# Designing an antibody Fv against a fungal GATA-type domain

The target was a GATA-type domain-containing protein from Pleosporales.

Target sequence: MASESHQHSKEPSNPNASESPFKVTMQYDPQGEWTLHRLESATSFGCGQCNKQKKAKLVATRHGQWDDLCCNGCYGLLLSKGK

Starting Fv, numbered sequentially along each chain: VH: QVQLQQSAAELARPGASVKMSCKASGYIFRIFGMHWIKQRPGQGLEWIGYIDPGAGETEYNQKFRDKTTLTADKSSSTAYMQLSSLTSEDSAVYYCARDIDYSTGSYYWGQGTLVTVSA VL: QAVVTQESALTTSPGETVTLTCRSSTGAVTEDNAANWVQEKPDHLFTGLIGGTDDRTPGVPARFSGSLIGDKAALTITGAQTEDEAIYFCALWYEGSWVFGGGTKLTVL

Computed backbone of the complex, before any changes:
Amino acid sequence: MASESHQHSKEPSNPNASESPFKVTMQYDPQGEWTLHRLESATSFGCGQCNKQKKAKLVATRHGQWDDLCCNGCYGLLLSKGK
Amino acid sequence: QVQLQQSAAELARPGASVKMSCKASGYIFRIFGMHWIKQRPGQGLEWIGYIDPGAGETEYNQKFRDKTTLTADKSSSTAYMQLSSLTSEDSAVYYCARDIDYSTGSYYWGQGTLVTVSA
Amino acid sequence: QAVVTQESALTTSPGETVTLTCRSSTGAVTEDNAANWVQEKPDHLFTGLIGGTDDRTPGVPARFSGSLIGDKAALTITGAQTEDEAIYFCALWYEGSWVFGGGTKLTVL
Repeated sequence: MASESHQHSKEPSNPNASESPFKVTMQYDPQGEWTLHRLESATSFGCGQCNKQKKAKLVATRHGQWDDLCCNGCYGLLLSKGK
Repeated sequence: QVQLQQSAAELARPGASVKMSCKASGYIFRIFGMHWIKQRPGQGLEWIGYIDPGAGETEYNQKFRDKTTLTADKSSSTAYMQLSSLTSEDSAVYYCARDIDYSTGSYYWGQGTLVTVSA
Repeated sequence: QAVVTQESALTTSPGETVTLTCRSSTGAVTEDNAANWVQEKPDHLFTGLIGGTDDRTPGVPARFSGSLIGDKAALTITGAQTEDEAIYFCALWYEGSWVFGGGTKLTVL
């Protein structure tokens, strides 16, 4: 299981990843199809999992794609159920 | 279910320091912020600050910046708050509260830790 | 320093709709203030109800709703229950700090 202490890179670890529309300061090790990112500042986005607007520093992408974003709450739920 | 279990009441003298804990369970600790809130009788609630346990990043209410130190231990899923240079104004109940996301709210509260500062 | 103001006390009856308000000294409350509502019951039992103006915490009864009404944030309890008797705090985000209101004591008779 990957640890957050191992993910300090500003470049995507997935070569098929799309470019981020936001400034990413930290990327965590992928967990299944999801990769959690830390943004430079709290940023407004729509969460595709709960369909709510968020203003947050944490956001997850699926398969490195920035077109369907996931908030940290939904990311946590997906990880707890995806095992 | 989300649970935040705070440490026992503290009795301290002026000028001392105390360090209290907030042990989290029922969720992935590193992906949610932890807020700290002070409640004095008749004074309502004051936000002290928060910590992001995943990055160790903190933000403090300016009023508390020189009074408090927030830390977290991911391996034990425990957040800590240290109060330094205690005075009678620090006598209060202190709560930890887990955020839903980084900056938008505090939904799950601990039971509080009473700090009493007396000479 | 911003001041957040709430009604000191309100009384309602079971089944009635009651609205609590949260005013900012700096002007109209907006979505950027991310209004929060927190319930305190006896012996310091705190429950978060609403964050981000209208986002209800999972497990909080649907009778609790949050909104912006005029220049204020509002918590509406539609069909109040006797167990809703409590103190309700709002908090508003100002860049760099959360500021709590003084709390509204809701009595349900």

All structures and binding effects described here were predicted by computation, not measured.

## The heavy-chain loops and target Lys57

The first variant put isoleucine in place of heavy-chain Arg30 and alanine in place of Gly33 (both CDR-H1), aspartate in place of heavy-chain Tyr102 (CDR-H3), and tyrosine in place of light-chain Ser97 (CDR-L3). Only Tyr102 had made steady contact, against target Lys57. The variant behaved as a greatly improved binder in the prediction and became the best design so far.

The pose shifted, and Ile30 met target Tyr28. Asp102 nestled against target Ala56 and Leu58, hydrogen-bonded to the backbone of Lys57 and Leu58, and bonded through its own backbone to target Asn72. Heavy-chain Asp101 gained a salt bridge with target Lys54. A short carboxylate suits exposed backbone amides, so Asp102 plausibly helped, though no swap was isolated.

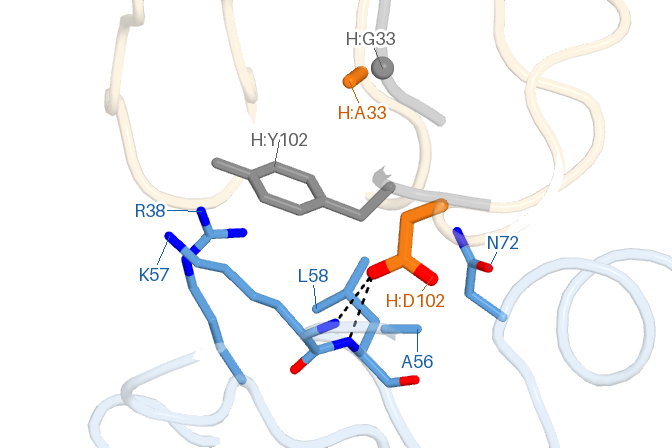
Heavy-chain aspartate for Tyr102 and alanine for Gly33 near target Arg38, Lys57, Leu58 and Asn72, with old side chains gray, new ones orange and target residues blue. Here and below, any dashes link polar atoms that lie close in one sampled model; a bond that most other predictions lack is treated as absent in the text.

Next came glutamate in place of heavy-chain Asp101, the partner of target Lys54. This form was predicted to grip the target much less tightly. Glu101 kept the salt bridge, while heavy-chain Ser103 traded its packing against target Lys54 and Lys55 for a backbone hydrogen bond to the latter. The extra length may have unsettled the loop, though these changes hardly explain so large a loss.

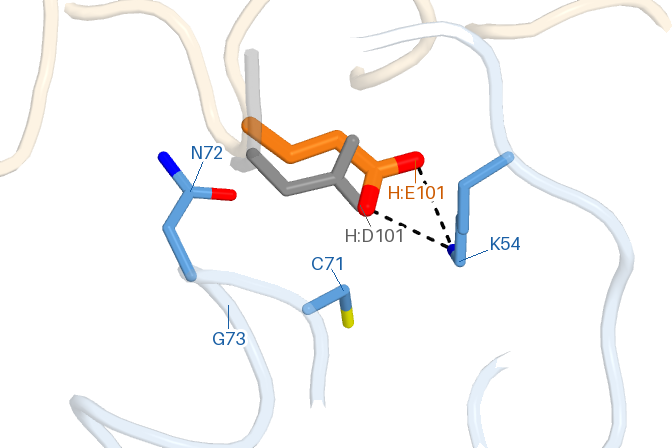
Heavy-chain glutamate for Asp101, with target Lys54, Cys71, Asn72 and Gly73.

## CDR-H1 and the target helix

Asparagine went in place of heavy-chain Phe32, which had rested on target Asn72 and Gly73. The computed binding call was a large loss. The pose moved, and Asn32 only grazed target Asn72. Glycine leaves a helix surface exposed, and a small polar side chain probably could not cover it as a flat ring did.

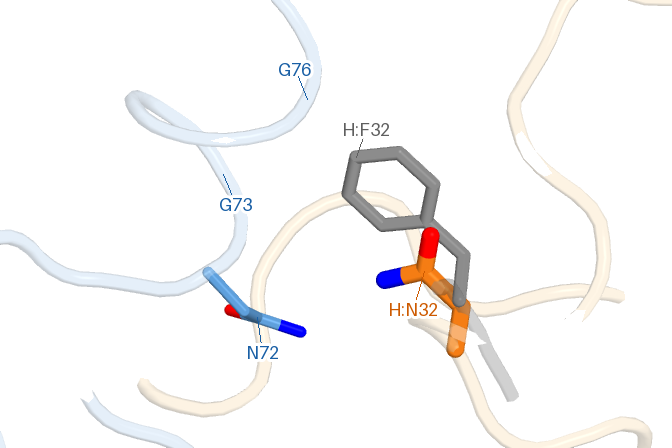
Heavy-chain asparagine for Phe32, with target Asn72, Gly73 and Gly76.

Threonine in place of heavy-chain Ile28 changed a residue that leaned on target Leu79. This variant was modelled as an improved binder and was carried forward. Thr28 still touched Leu79, and heavy-chain Phe32 now also reached target Gly76. The smaller branched side chain may have let CDR-H1 settle closer to the helix.

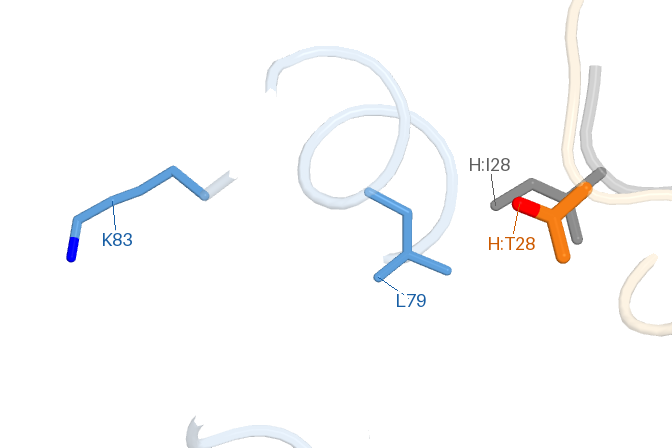
Heavy-chain threonine for Ile28, with target Leu79 and Lys83.

## The loops around target Tyr28 and Lys55

Four heavy-chain swaps came together: threonine in place of Ile30, tyrosine in place of Asp102, aspartate in place of Ser103 and serine in place of Thr104. Ile30 had touched target Tyr28, Asp102 had held the target backbone, Ser103 had lain against target Lys54 and Lys55, and Thr104 had brushed Lys54. This form was expected to bind far less tightly. It could not be placed reliably on the target, so losing Asp102's hydrogen bonds is only a possible cause.

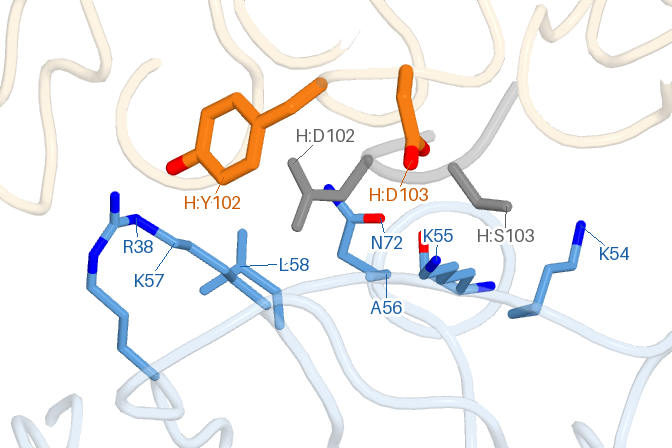
Heavy-chain tyrosine for Asp102 and aspartate for Ser103, laid onto the earlier pose near target Arg38, Lys54 to Leu58, and Asn72.

Another variant put leucine in place of heavy-chain Ala55 (CDR-H2), tyrosine in place of heavy-chain Ile100, and tryptophan in place of both heavy-chain Ser103 and light-chain Asp32 (CDR-L1). Ala55 had sat against target Arg38 and Ser103 against target Lys54 and Lys55, while Ile100 and Asp32 had skimmed target Gly73 and Lys55, respectively. The predicted call was a heavy loss.

Leu55 reached target Met26, Tyr28 and Arg38, and Trp32 lay on target Lys55, but Tyr100 and Trp103 found little to hold. In the shifted pose, heavy-chain Ile30 left target Tyr28 and Asp102 lost its bond to target Asn72. The added bulk may have displaced better contacts than it made.

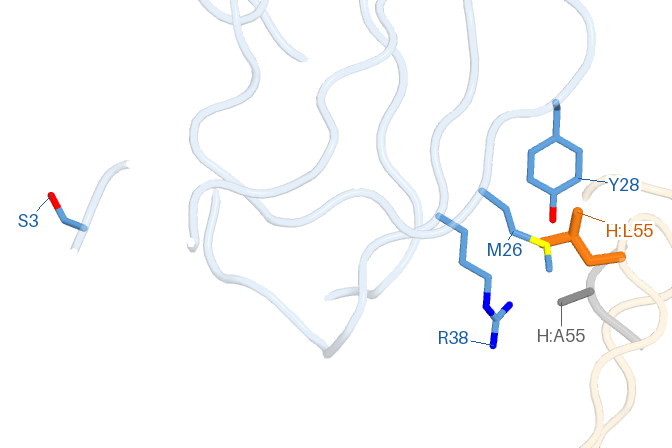
Heavy-chain leucine for Ala55, with target Ser3, Met26, Tyr28 and Arg38.

The heavy chain then received tryptophan in place of Thr28, leucine in place of both Pro53 and Gly56, and histidine in place of Asp102. Thr28 had touched target Leu79 and Asp102 the target's Ala56 to Leu58 stretch, while the other two had no steady partners. The variant was predicted to be a badly compromised binder.

Trp28 spread over target Gln31, Tyr75 and Leu79, the leucines made no lasting contact, and His102 merely rested on target Lys57. As the pose moved, heavy-chain Phe32 left the target's helix glycines and Asp101 lost its salt bridge. Those losses probably outweighed the tryptophan's wider reach.

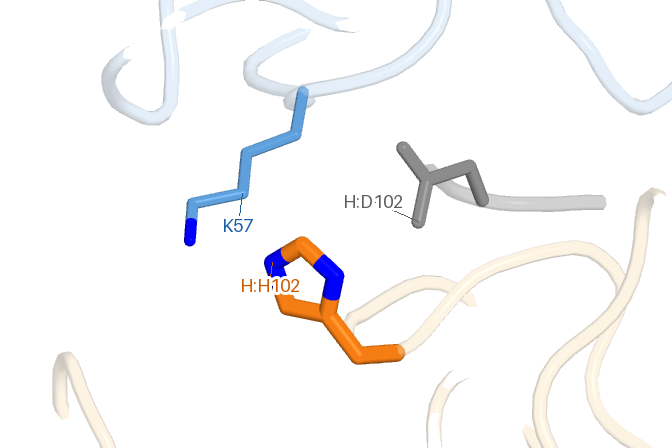
Heavy-chain histidine for Asp102 beside target Lys57, with the old binder laid onto the new pose.

Threonine in place of heavy-chain Ile30, tyrosine in place of Asp102 and serine in place of Thr104 were tried again, now with valine in place of light-chain Thr57 (CDR-L2). The heavy-chain residues had met target Tyr28, the Lys57 and Leu58 backbone and, faintly, Lys54, respectively; Thr57 had no steady contact. This form's modelled grip was far weaker.

The binder shifted, and Thr30 scarcely reached target Tyr28. Tyr102 hydrogen-bonded to target Arg38 and lay against Lys57, but aspartate's backbone bonds were gone, as was heavy-chain Asp101's salt bridge. A bulky ring seemed a poor substitute, though the other swaps may have contributed.

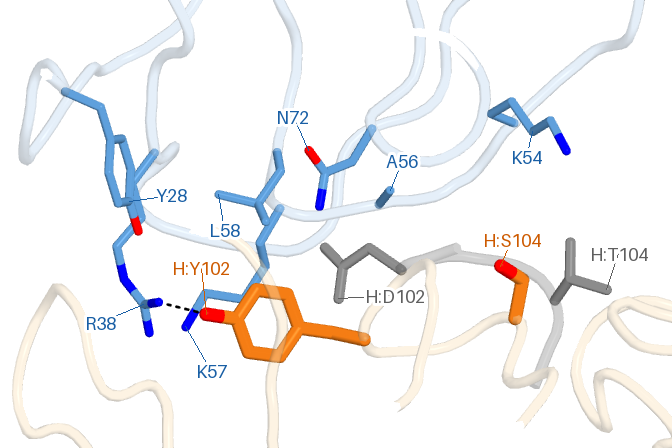
Heavy-chain tyrosine for Asp102 and serine for Thr104, with target Arg38, Lys54, Lys57, Leu58 and Asn72.

## CDR-H3 and CDR-H1 near target Asn72

Glycine in place of heavy-chain Asp101 removed the side chain that had paired with target Lys54. The computed call was a steep loss. Gly101 only brushed target Asn72 and Gly73, heavy-chain Asp102 lost its bonds to the target's Lys57 and Leu58 backbone, and heavy-chain Thr28 left target Leu79. Together with the glutamate result, this suggested that aspartate supplied both a charge and the right geometry for the loop.

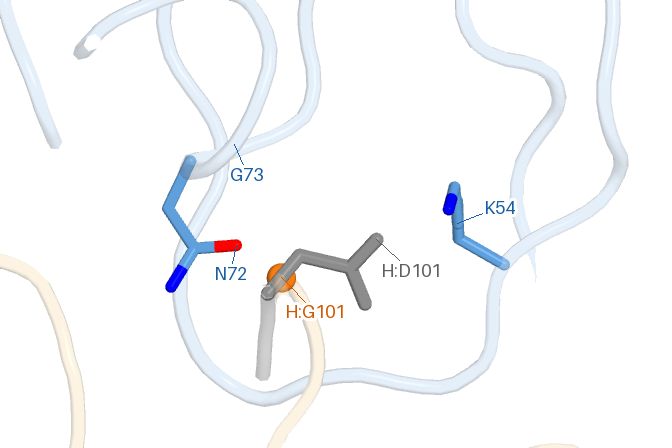
Heavy-chain glycine for Asp101, with target Lys54, Asn72 and Gly73.

The next heavy-chain set was threonine in place of Ile31, tyrosine in place of Phe32, glycine in place of Pro53 and phenylalanine in place of Ser103. Ile31 had contacted target Leu36, Tyr75 and Asn72; Phe32 had covered target Asn72, Gly73 and Gly76; and Ser103 had met target Lys54 and Lys55. Pro53 had no steady partner. The variant behaved as a much poorer binder in the modelling. No dependable pose emerged, although making both CDR-H1 residues more polar may have weakened their packing.

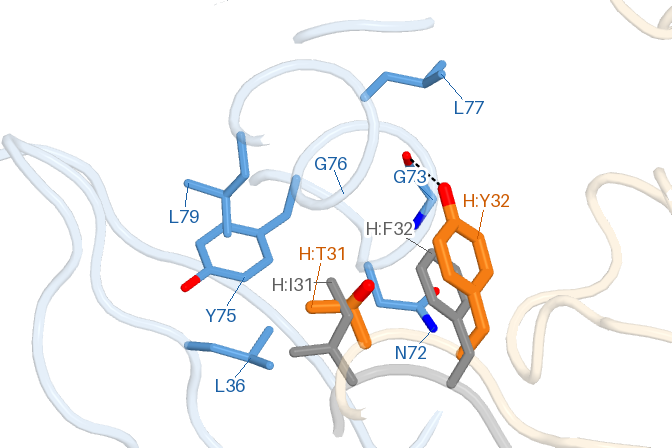
Heavy-chain threonine for Ile31 and tyrosine for Phe32, with target Leu36, Asn72, Gly73, Tyr75 and Gly76.

Tyrosine in place of heavy-chain Phe32 was also combined with phenylalanine in place of Thr28, glycine in place of Ala55 and arginine in place of Asp102 on that chain. Phe32 and Thr28 had lain on the target helix, Ala55 on target Arg38, and Asp102 along the target backbone. This form was predicted to hold on far less tightly, and its pose was uncertain too. Arginine would bring positive charge to an already basic surface, one possible reason among several.

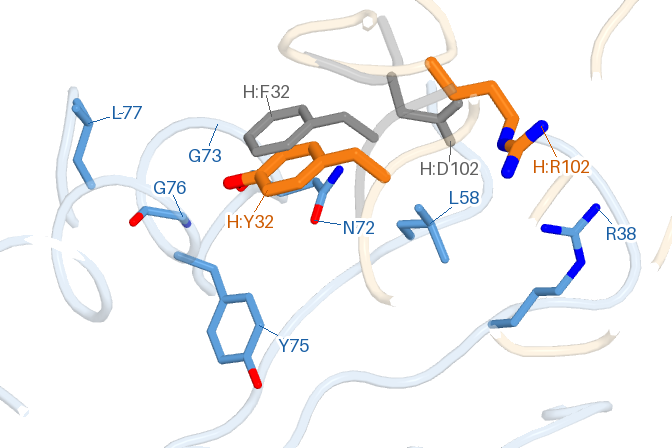
Heavy-chain arginine for Asp102 and tyrosine for Phe32, with target Arg38, Leu58, Asn72, Gly73 and Gly76.

## CDR-H2, the light chain and the target's basic residues

Serine went in place of heavy-chain Ala55, which had sat against target Arg38. The predicted call was essentially no change, and the best design so far stayed. Ser55 kept that contact, suggesting that either small side chain fitted.

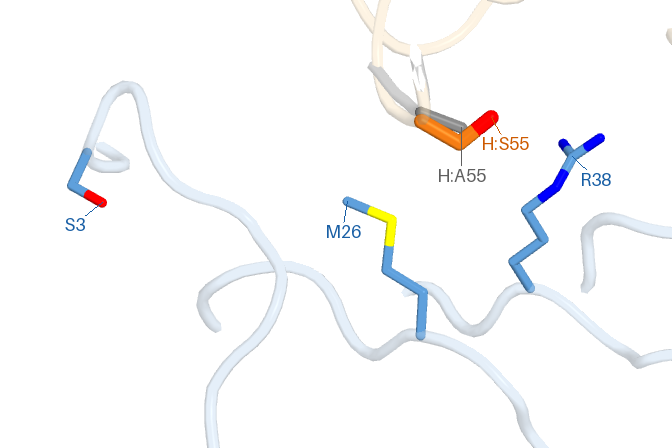
Heavy-chain serine for Ala55, with target Ser3, Met26 and Arg38.

Glutamine went in place of light-chain Asp32, which had only skimmed target Lys55. The variant was modelled as roughly equivalent to the best design so far and was not kept. Gln32 was just as peripheral, so the charge here apparently mattered little.

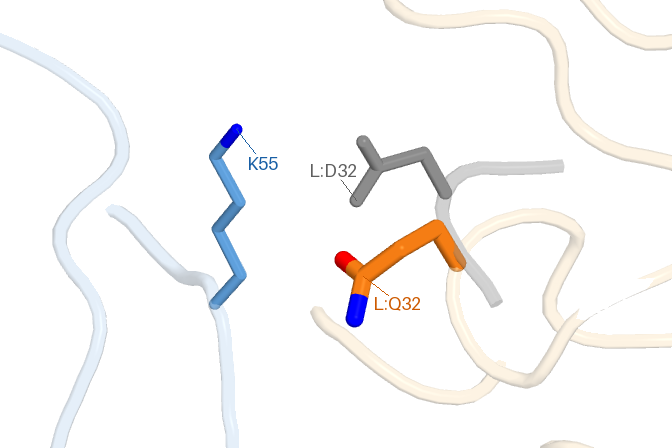
Light-chain glutamine for Asp32, with target Lys55.

Serine in place of heavy-chain Thr104 and phenylalanine in place of heavy-chain Tyr107 joined glutamate in place of light-chain Asp55 and valine in place of light-chain Thr57. Asp55, in CDR-L2, had formed a salt bridge with target Lys52, Thr104 had grazed target Lys54, and the others had no steady contact. This form was predicted to grip more tightly and became the best design so far.

Glu55 still lay against target Lys52 but paired its charge with Lys54, while the other positions' contacts were unchanged. Glutamate's longer reach may have helped, though it was never tested alone.

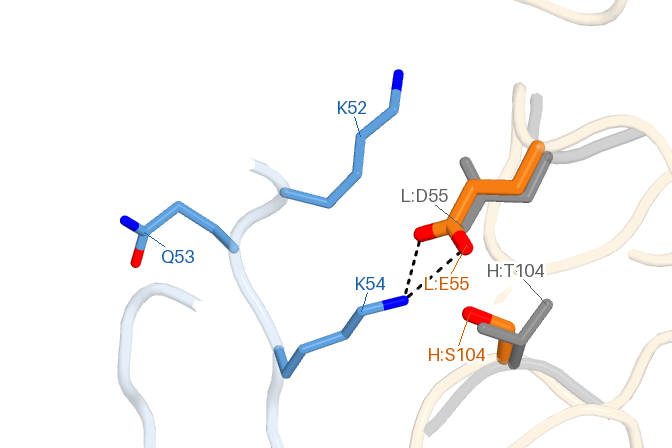
Light-chain glutamate for Asp55 and heavy-chain serine for Thr104, with target Lys52, Gln53 and Lys54.

Asparagine in place of heavy-chain Asp52 and leucine in place of heavy-chain Gly54 came with glutamate in place of light-chain Asp32 and aspartate in place of light-chain Glu55. Asp52 and Glu55 had formed salt bridges with target Arg38 and Lys54, respectively. Gly54 had brushed target Met26 and Tyr28, and Asp32 target Lys55. The computed call was a large loss, with no trustworthy pose. Neutralizing Asp52 or crowding the CDR-H2 turn could have been responsible.

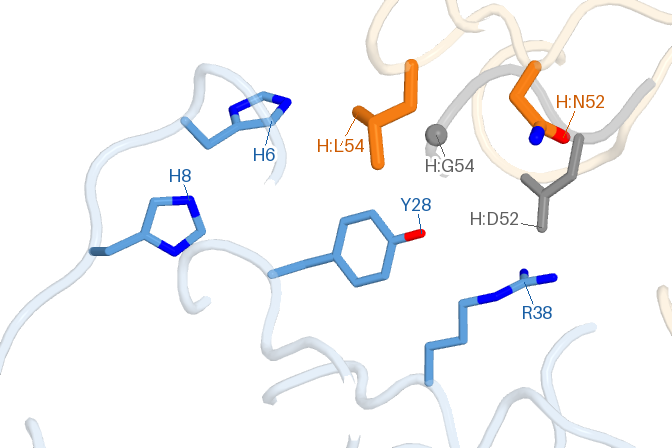
Heavy-chain leucine for Gly54 and asparagine for Asp52, with target His6, His8, Tyr28 and Arg38.

## What this target wants from a binder

The best design overall carried heavy-chain Thr28, Ile30, Ala33, Asp102, Ser104 and Phe107, with light-chain Glu55, Val57 and Tyr97. It was predicted to bind far better than the starting Fv, with a confidently modelled interface.

Final design: VH: QVQLQQSAAELARPGASVKMSCKASGYTFIIFAMHWIKQRPGQGLEWIGYIDPGAGETEYNQKFRDKTTLTADKSSSTAYMQLSSLTSEDSAVYYCARDIDDSSGSFYWGQGTLVTVSA VL: QAVVTQESALTTSPGETVTLTCRSSTGAVTEDNAANWVQEKPDHLFTGLIGGTDERVPGVPARFSGSLIGDKAALTITGAQTEDEAIYFCALWYEGYWVFGGGTKLTVL

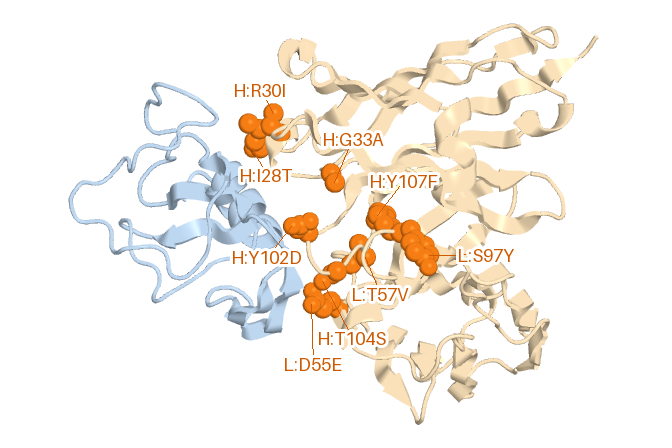
The whole final complex, with the target pale blue, the binder pale orange and side chains that differ from the start as orange spheres.

The predictions favor acidic side chains facing the target's basic ones: heavy-chain Asp52 and Glu57 at target Arg38 and Lys57, and heavy-chain Asp101 and light-chain Glu55 at target Lys54. They also favor heavy-chain Asp102 against the target's Lys57 and Leu58 backbone, with a small Ser103 beside it. Every variant that replaced Asp102 fared much worse, though always with other swaps present.

In CDR-H1, the models favor aromatic Phe32 over the target's helix glycines and compact Thr28 beside target Leu79. Nonpolar Ile30 and Ile31 covered target Tyr28, Leu36 and Tyr75. Heavy-chain position 55 accepted alanine or serine, and light-chain position 32 aspartate or glutamine.

The predictions argue against lengthening or removing heavy-chain Asp101's side chain, trading Phe32 for a small polar residue, or adding several bulky groups at once, which created new contacts while costing established ones.